How does a small protein get a grip on a surface where an exposed strand, hydrophobic side chains and charged groups all lie side by side? The strand offers backbone hydrogen bonds and the hydrophobic groups can be buried, but any charge covered along the way must give up some of its water. That was the problem posed by our target, a DUF3906 family protein from Paenibacillaceae.

The target had this sequence: MFLYKIELQLPEGKQAHLIVLAATDEKAFSYVESHVQRHYLHMPELQSIAIVEKKRTDPGSGYLIEG

The starting design was an 88-residue minibinder: SNELNIRYLITEDDEDPREAVILDDFLLRQIRKFKRVKIIVTSKYVKKESEKKSVIDFLIEQIKKNGIKQKIEIIFDFDGEIYIVNIN

Every structure and outcome here came from computation on the interface, and none from experiment.

In the starting model, the binder's first strand paired with the target strand running through Q47, I49 and I51. Its second helix lay against the target helix bearing F29 and E33, while its loop residues D13 and D14 formed salt bridges with target R56 and K54, respectively. This design was our initial baseline, and a mutant took over that role only by outranking it.

The first mutant was L9Q, in the binder's first strand, where leucine rested against target I51 and E53. Computed binding went down. The glutamine showed a backbone hydrogen bond to target K54 but gave up the leucine's packing, which suggested that a polar amide was a poor substitute on this patch.

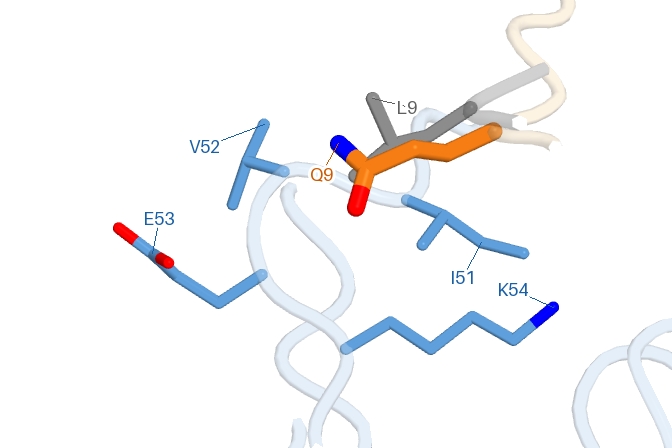
L9Q is shown with the old side chain in gray, the new one in orange, and target I51, V52, E53 and K54 in blue. The close-ups each come from a single predicted structure, whose polar contacts are dashed; the discussion ignores those that don't recur across predictions.

In the binder's first helix, A20R replaced an alanine that only grazed target D25. This mutant ranked worse. The arginine reached D25, but it also brought its positive charge close to target K54, and that repulsion probably outweighed the added contact.

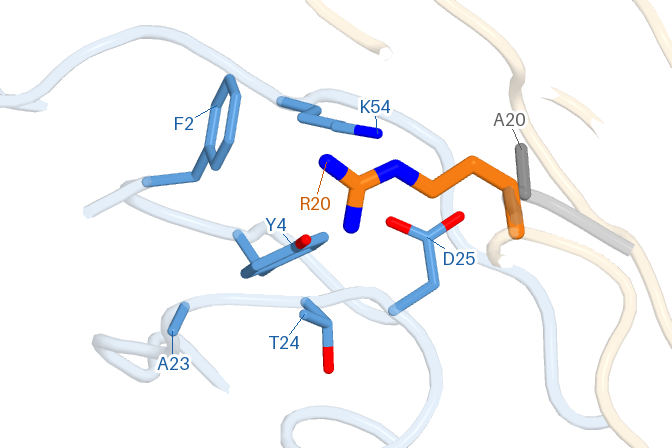
A20R appears with nearby target residues, including D25 and K54.

F26H changed a residue of the binder's second helix that nestled among target F29, V32, E33, L46 and I49. The swap was predicted to weaken binding severely. No reliable bound arrangement emerged, so there were no new contacts to inspect. Presumably the smaller, more polar ring was ill suited to this largely hydrophobic hollow.

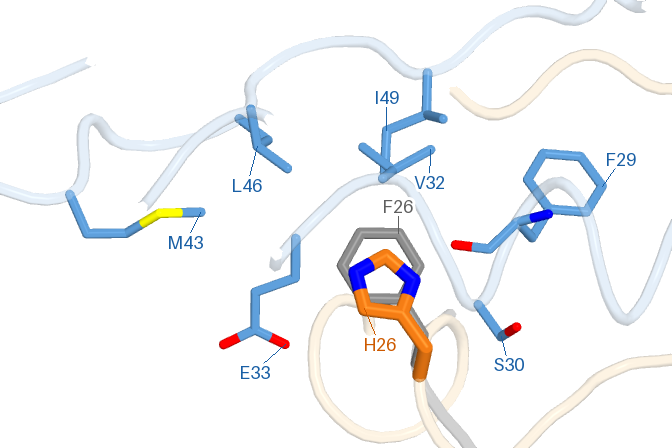
F26H is drawn among target residues including F29, V32, E33, L46 and I49.

One turn along that helix, Q30M replaced a glutamine that leaned on target I49. The complex was predicted to be less stable. Methionine touched target L46 as well as I49, but binder F26 lost its hold on target F29 and L46. The gain at one position seemed to come at a neighbor's expense.

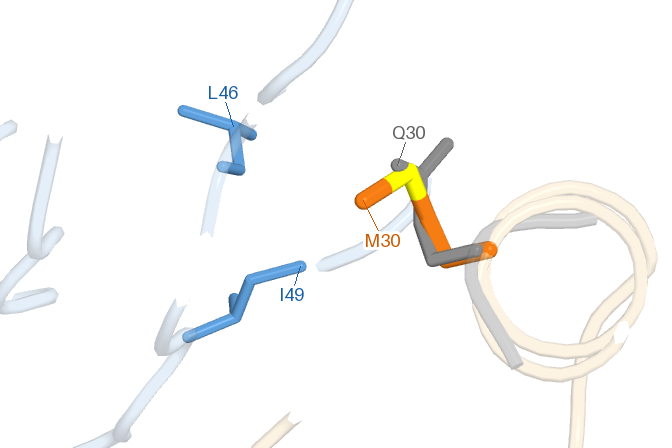
Q30M is shown beside target L46 and I49.

D24S lay in the binder loop leading into that helix, where the aspartate sat against target E26. Computed binding went up, and this mutant became the baseline. Serine kept the same contact, so the likely explanation was electrostatic: a negative charge had been removed from beside a negative glutamate.

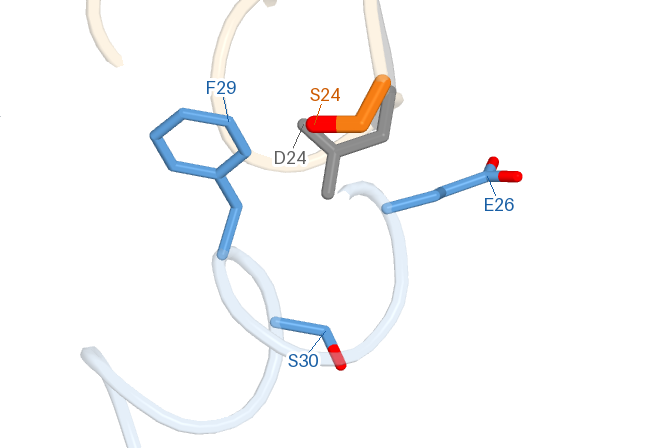
D24S appears with target E26, F29 and S30.

With S24 in place, Q30Y again changed the binder glutamine that touched target I49. It ranked below the baseline. Tyrosine contacted target L46 and I49 and hydrogen-bonded to the L46 backbone, while binder I6 picked up target F29. However, binder F26 lost target F29 and V32. Like methionine, tyrosine may have displaced that ring by reaching toward L46.

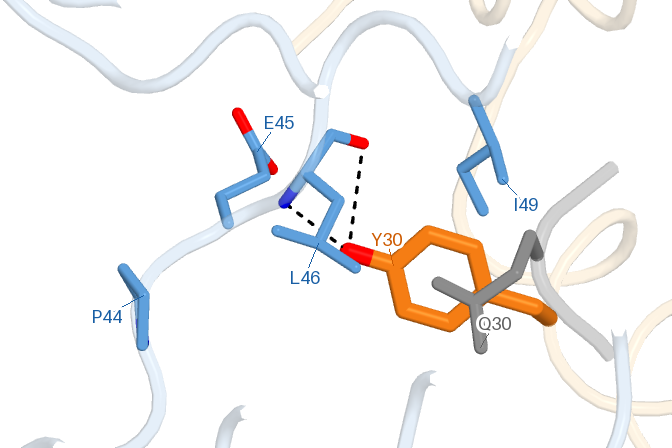
Q30Y is drawn with target P44, E45, L46 and I49.

Back in the binder's first strand, I6M altered an isoleucine that made only glancing contact with target I49. Computed binding fell sharply. Methionine made the same marginal contact, so the contacts did not explain the result. One possibility was that isoleucine, whose branched side chain favors strands, helped hold this part of the binder in shape.

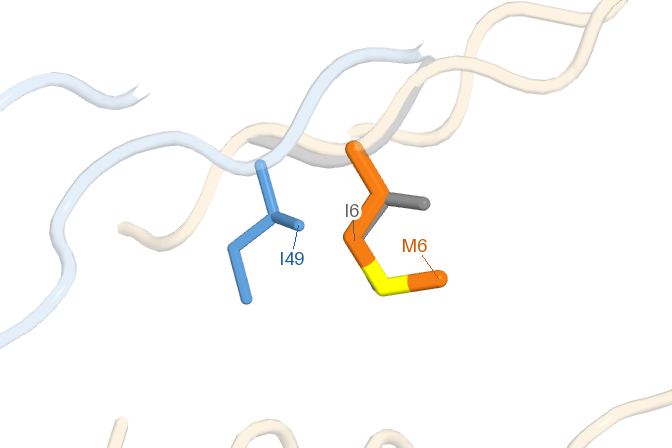
I6M is shown near target I49.

N5E/Y83F combined two swaps. Binder N5 paired through its backbone with target Q47 and I49 and touched S48, whereas Y83, in the binder's fourth strand, had no lasting contact with the target. The pair was predicted to strengthen binding, and both joined D24S in the baseline. E5 kept the asparagine's contacts and F83 gained none, leaving no evident cause and no way to credit either swap alone.

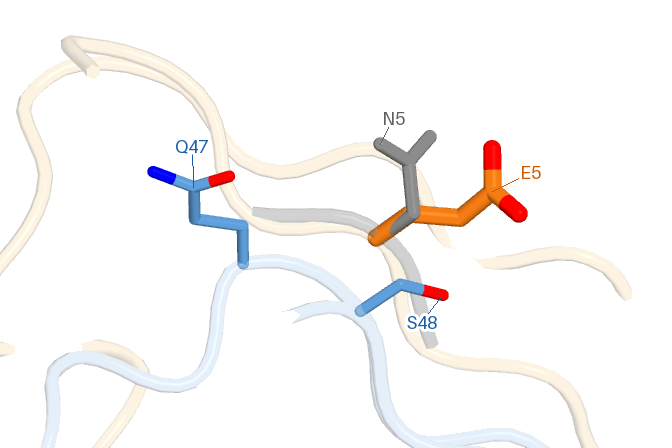
N5E appears beside target Q47 and S48.

E19Q, in the binder's first helix, neutralized a glutamate that just brushed target D25. Computed binding was essentially unchanged, and the baseline kept E19. Glutamine was equally peripheral, probably too loosely engaged for the missing charge to matter.

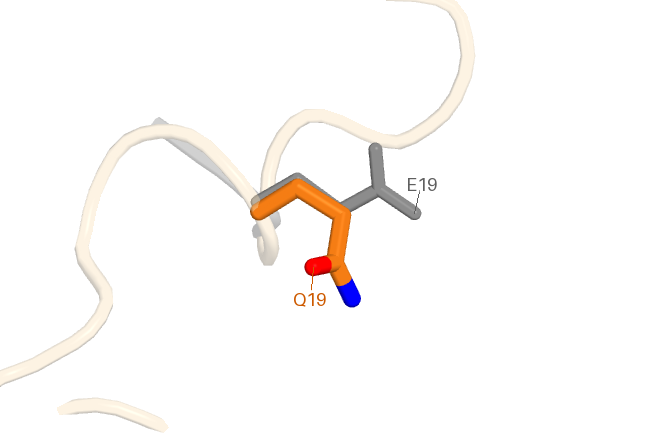
E19Q is shown with no target residue near enough to be drawn.

L9F revisited the binder leucine that lay against target I51 and E53 and, in this baseline, also made a backbone hydrogen bond to K54. The mutant ranked far worse. Phenylalanine touched I51 and K54 but lost E53 and that bond, and binder S1 lost its backbone hydrogen bond to target E45. The ring may have unsettled the paired strands. Taken with L9Q, this suggested that both leucine's shape and its nonpolar character counted.

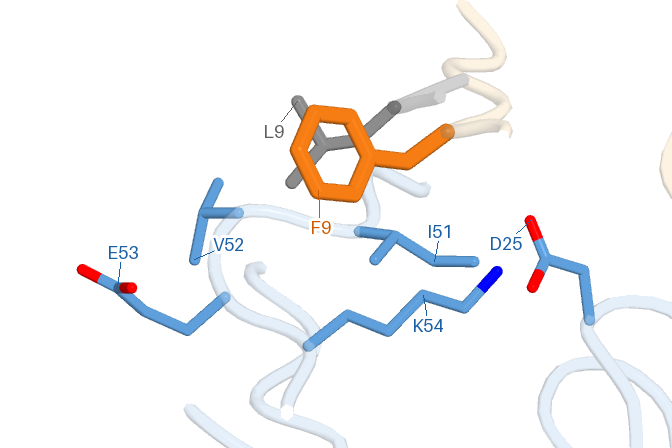
L9F is drawn with target D25, I51, V52, E53 and K54.

Next came F26I, at the binder ring then surrounded by target F29, V32, E33, M43 and I49. It was predicted to destabilize the complex greatly. Isoleucine retained only F29 and E33, and the bond from binder S1 to target E45 disappeared again. Being hydrophobic was apparently insufficient without the reach and flat face of phenylalanine.

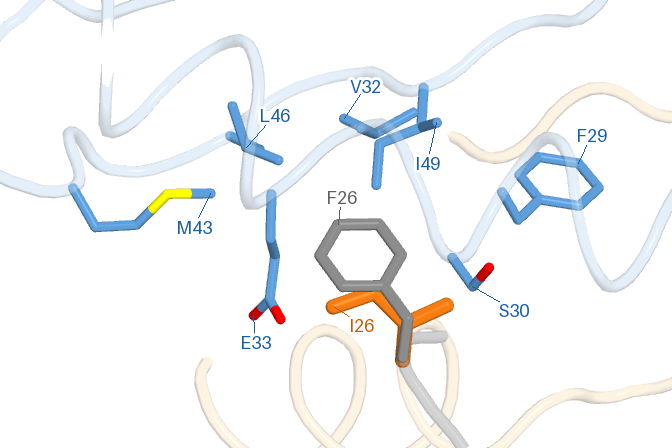
F26I appears among target residues including F29, V32, E33, M43 and I49.

Y8F removed the hydroxyl from a tyrosine in the binder's first strand that lay against target F29. This ranked better and was carried forward, making the baseline N5E/Y8F/D24S/Y83F. The ring still met F29, while binder F26 exchanged target M43 for L46. Partly burying a hydroxyl without a partner is costly, so its removal may have helped, as may the adjustment around F26.

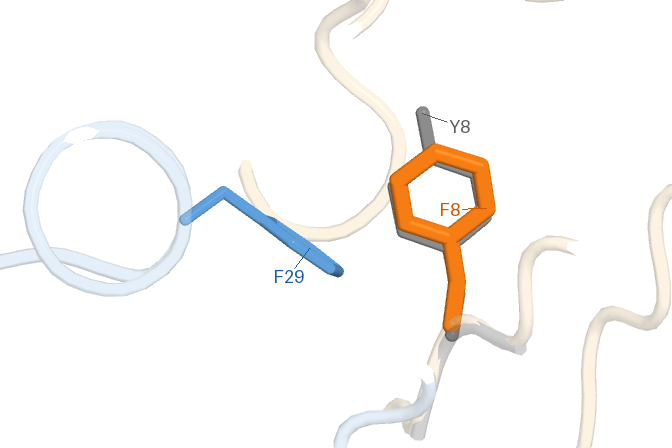
Y8F is shown against target F29.

Next door, R7K changed a binder residue that paired through its backbone with target I49 and I51 and touched A50. The ranking hardly moved, so arginine stayed. Lysine preserved all those interactions, as one might expect where the hydrogen bonds belonged to the main chain.

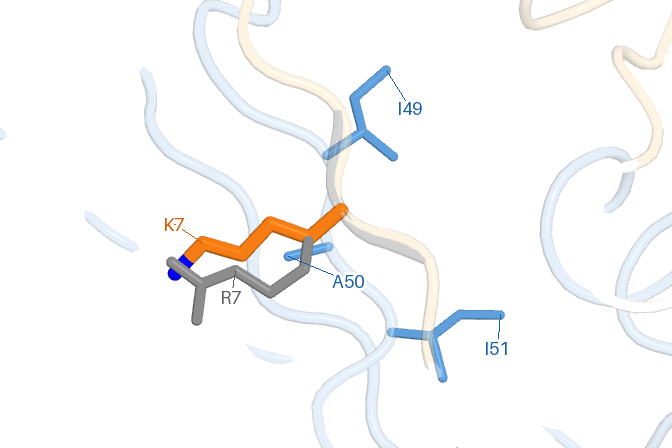
R7K is drawn alongside target I49, A50 and I51.

S24N/R29Y changed both the binder serine beside target E26 and a second-helix arginine that formed a salt bridge with target E33. Computed binding stayed about level, and neither swap was kept. Asparagine held the E26 contact and added a hydrogen bond to its backbone, while tyrosine made no persistent contact. A gain may have offset a loss, or both changes may have mattered little.

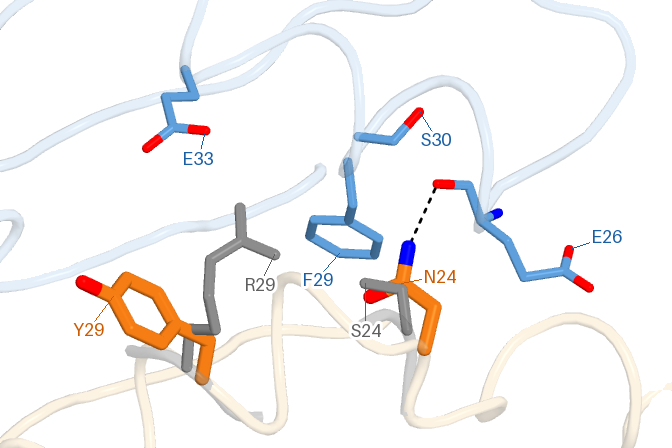
S24N/R29Y appears with target E26, F29, S30 and E33.

Near the start of the binder's first strand, L4H replaced a leucine resting on target Q47. Computed binding dropped steeply. Histidine touched target Q47 and I49 and hydrogen-bonded to the backbone of L46 and Q47, while binder S1 lost its contact with Q47. The new bonds perhaps failed to repay the cost of taking polar groups out of water.

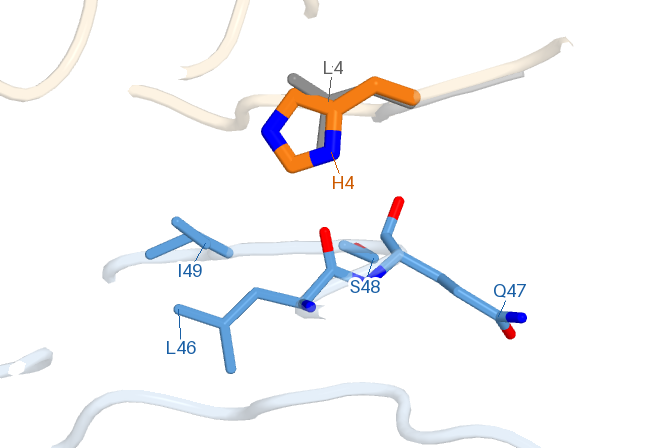
L4H is shown with target L46, Q47, S48 and I49.

S1K/F26A altered the binder's terminal serine, which bonded to target E45 and touched Q47, together with the ring lying among target F29, V32, E33, L46 and I49. The combination was predicted to weaken binding. Lysine had no stable contact, alanine touched only target S30, and binder Q30 gained a hydrogen bond to target E33. Losing the ring was a plausible cause, given the other swaps there, but the two changes could not be separated, and it was unclear why this decline was milder.

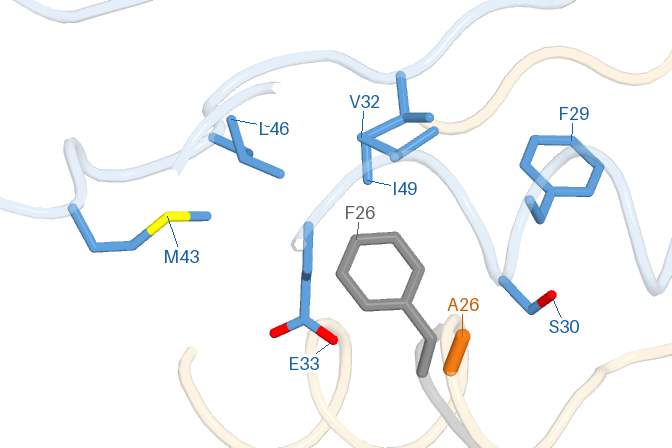
F26A is drawn among target residues including F29, S30, V32, E33, L46 and I49.

L4K/S24A replaced the binder leucine on target Q47 and the binder serine on target E26. It ranked far below the baseline. Lysine moved onto target L46 and bonded to its backbone, alanine kept the E26 contact, and binder E5 gained a hydrogen bond to target S48. Meanwhile, binder S1 let go of target E45 and Q47, and binder F26 lost target L46. The disturbance clustered around position 4, although this mutant alone could not assign the cause.

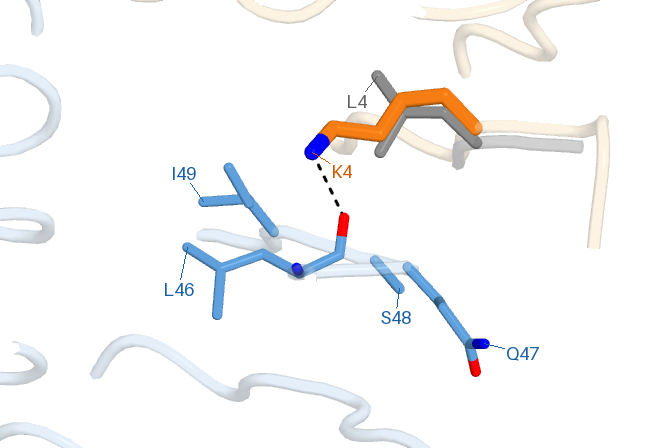
L4K, from the double mutant, appears with target L46, Q47, S48 and I49.

L4K was also made alone, replacing the same leucine on target Q47 while retaining binder S24. Again, the predicted loss of binding was large. Lysine touched target L46, Q47 and I49 and bonded to the L46 backbone, but binder S1 and F26 suffered the same losses as before. This swap was therefore sufficient for a steep decline. Like histidine, lysine seemed to engage the target backbone while dislodging the binder's terminus.

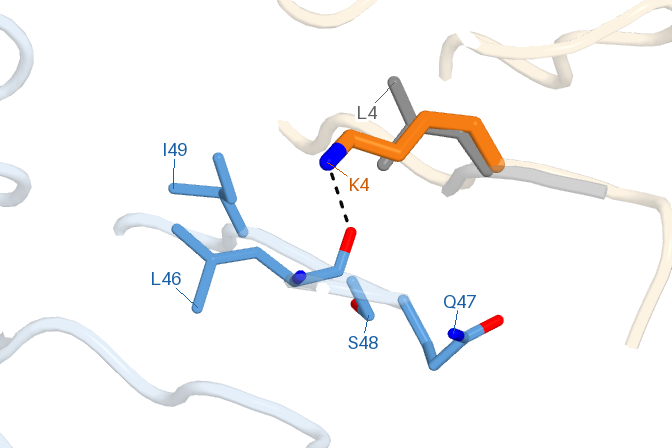
L4K alone is shown with target L46, Q47, S48 and I49.

The best design overall was thus N5E/Y8F/D24S/Y83F, which ranked far better than the start and had a confidently predicted interface.

Its sequence was: SNELEIRFLITEDDEDPREAVILSDFLLRQIRKFKRVKIIVTSKYVKKESEKKSVIDFLIEQIKKNGIKQKIEIIFDFDGEIFIVNIN

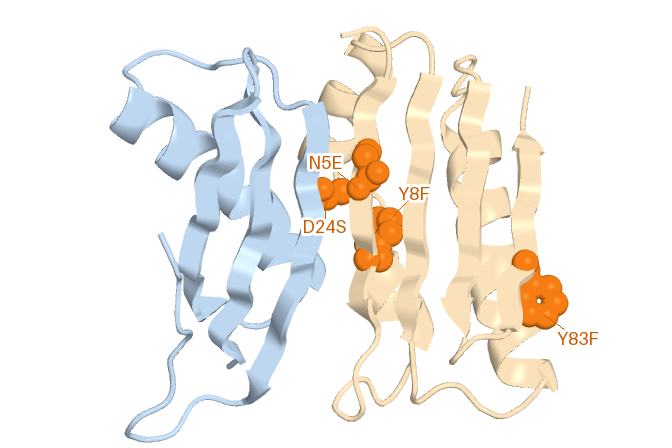
The whole final complex shows the target in pale blue and the binder in pale orange, with side chains that differ from the start as orange spheres.

So what did this target want from a binder? The predictions favored a strand paired with target Q47, I49 and I51 through the backbone of binder positions 5 and 7, with arginine or lysine serving about equally at 7. Along that strand they preferred leucine at 4 and 9, isoleucine at 6, and phenylalanine at 8 against target F29. Glutamate at 5 and phenylalanine at 83 were favored as a pair and never tested apart. From the second helix, the models wanted phenylalanine at binder position 26, spanning the hydrophobic surface between the target's helix and strand. Beside target E26, they preferred a small neutral residue such as serine to aspartate at binder position 24. The salt bridges from binder D13 and D14 remained in the final model, though no mutant probed them.

The predictions argued against polar replacements at binder positions 4 and 9, a bulky ring at 9, smaller side chains at 26, arginine at 20 near target K54, and residues at 30 that intruded on binder F26. Above all, they favored preserving the existing hydrophobic fit, since an added hydrogen bond repeatedly accompanied a worse ranking when nearby packing was lost.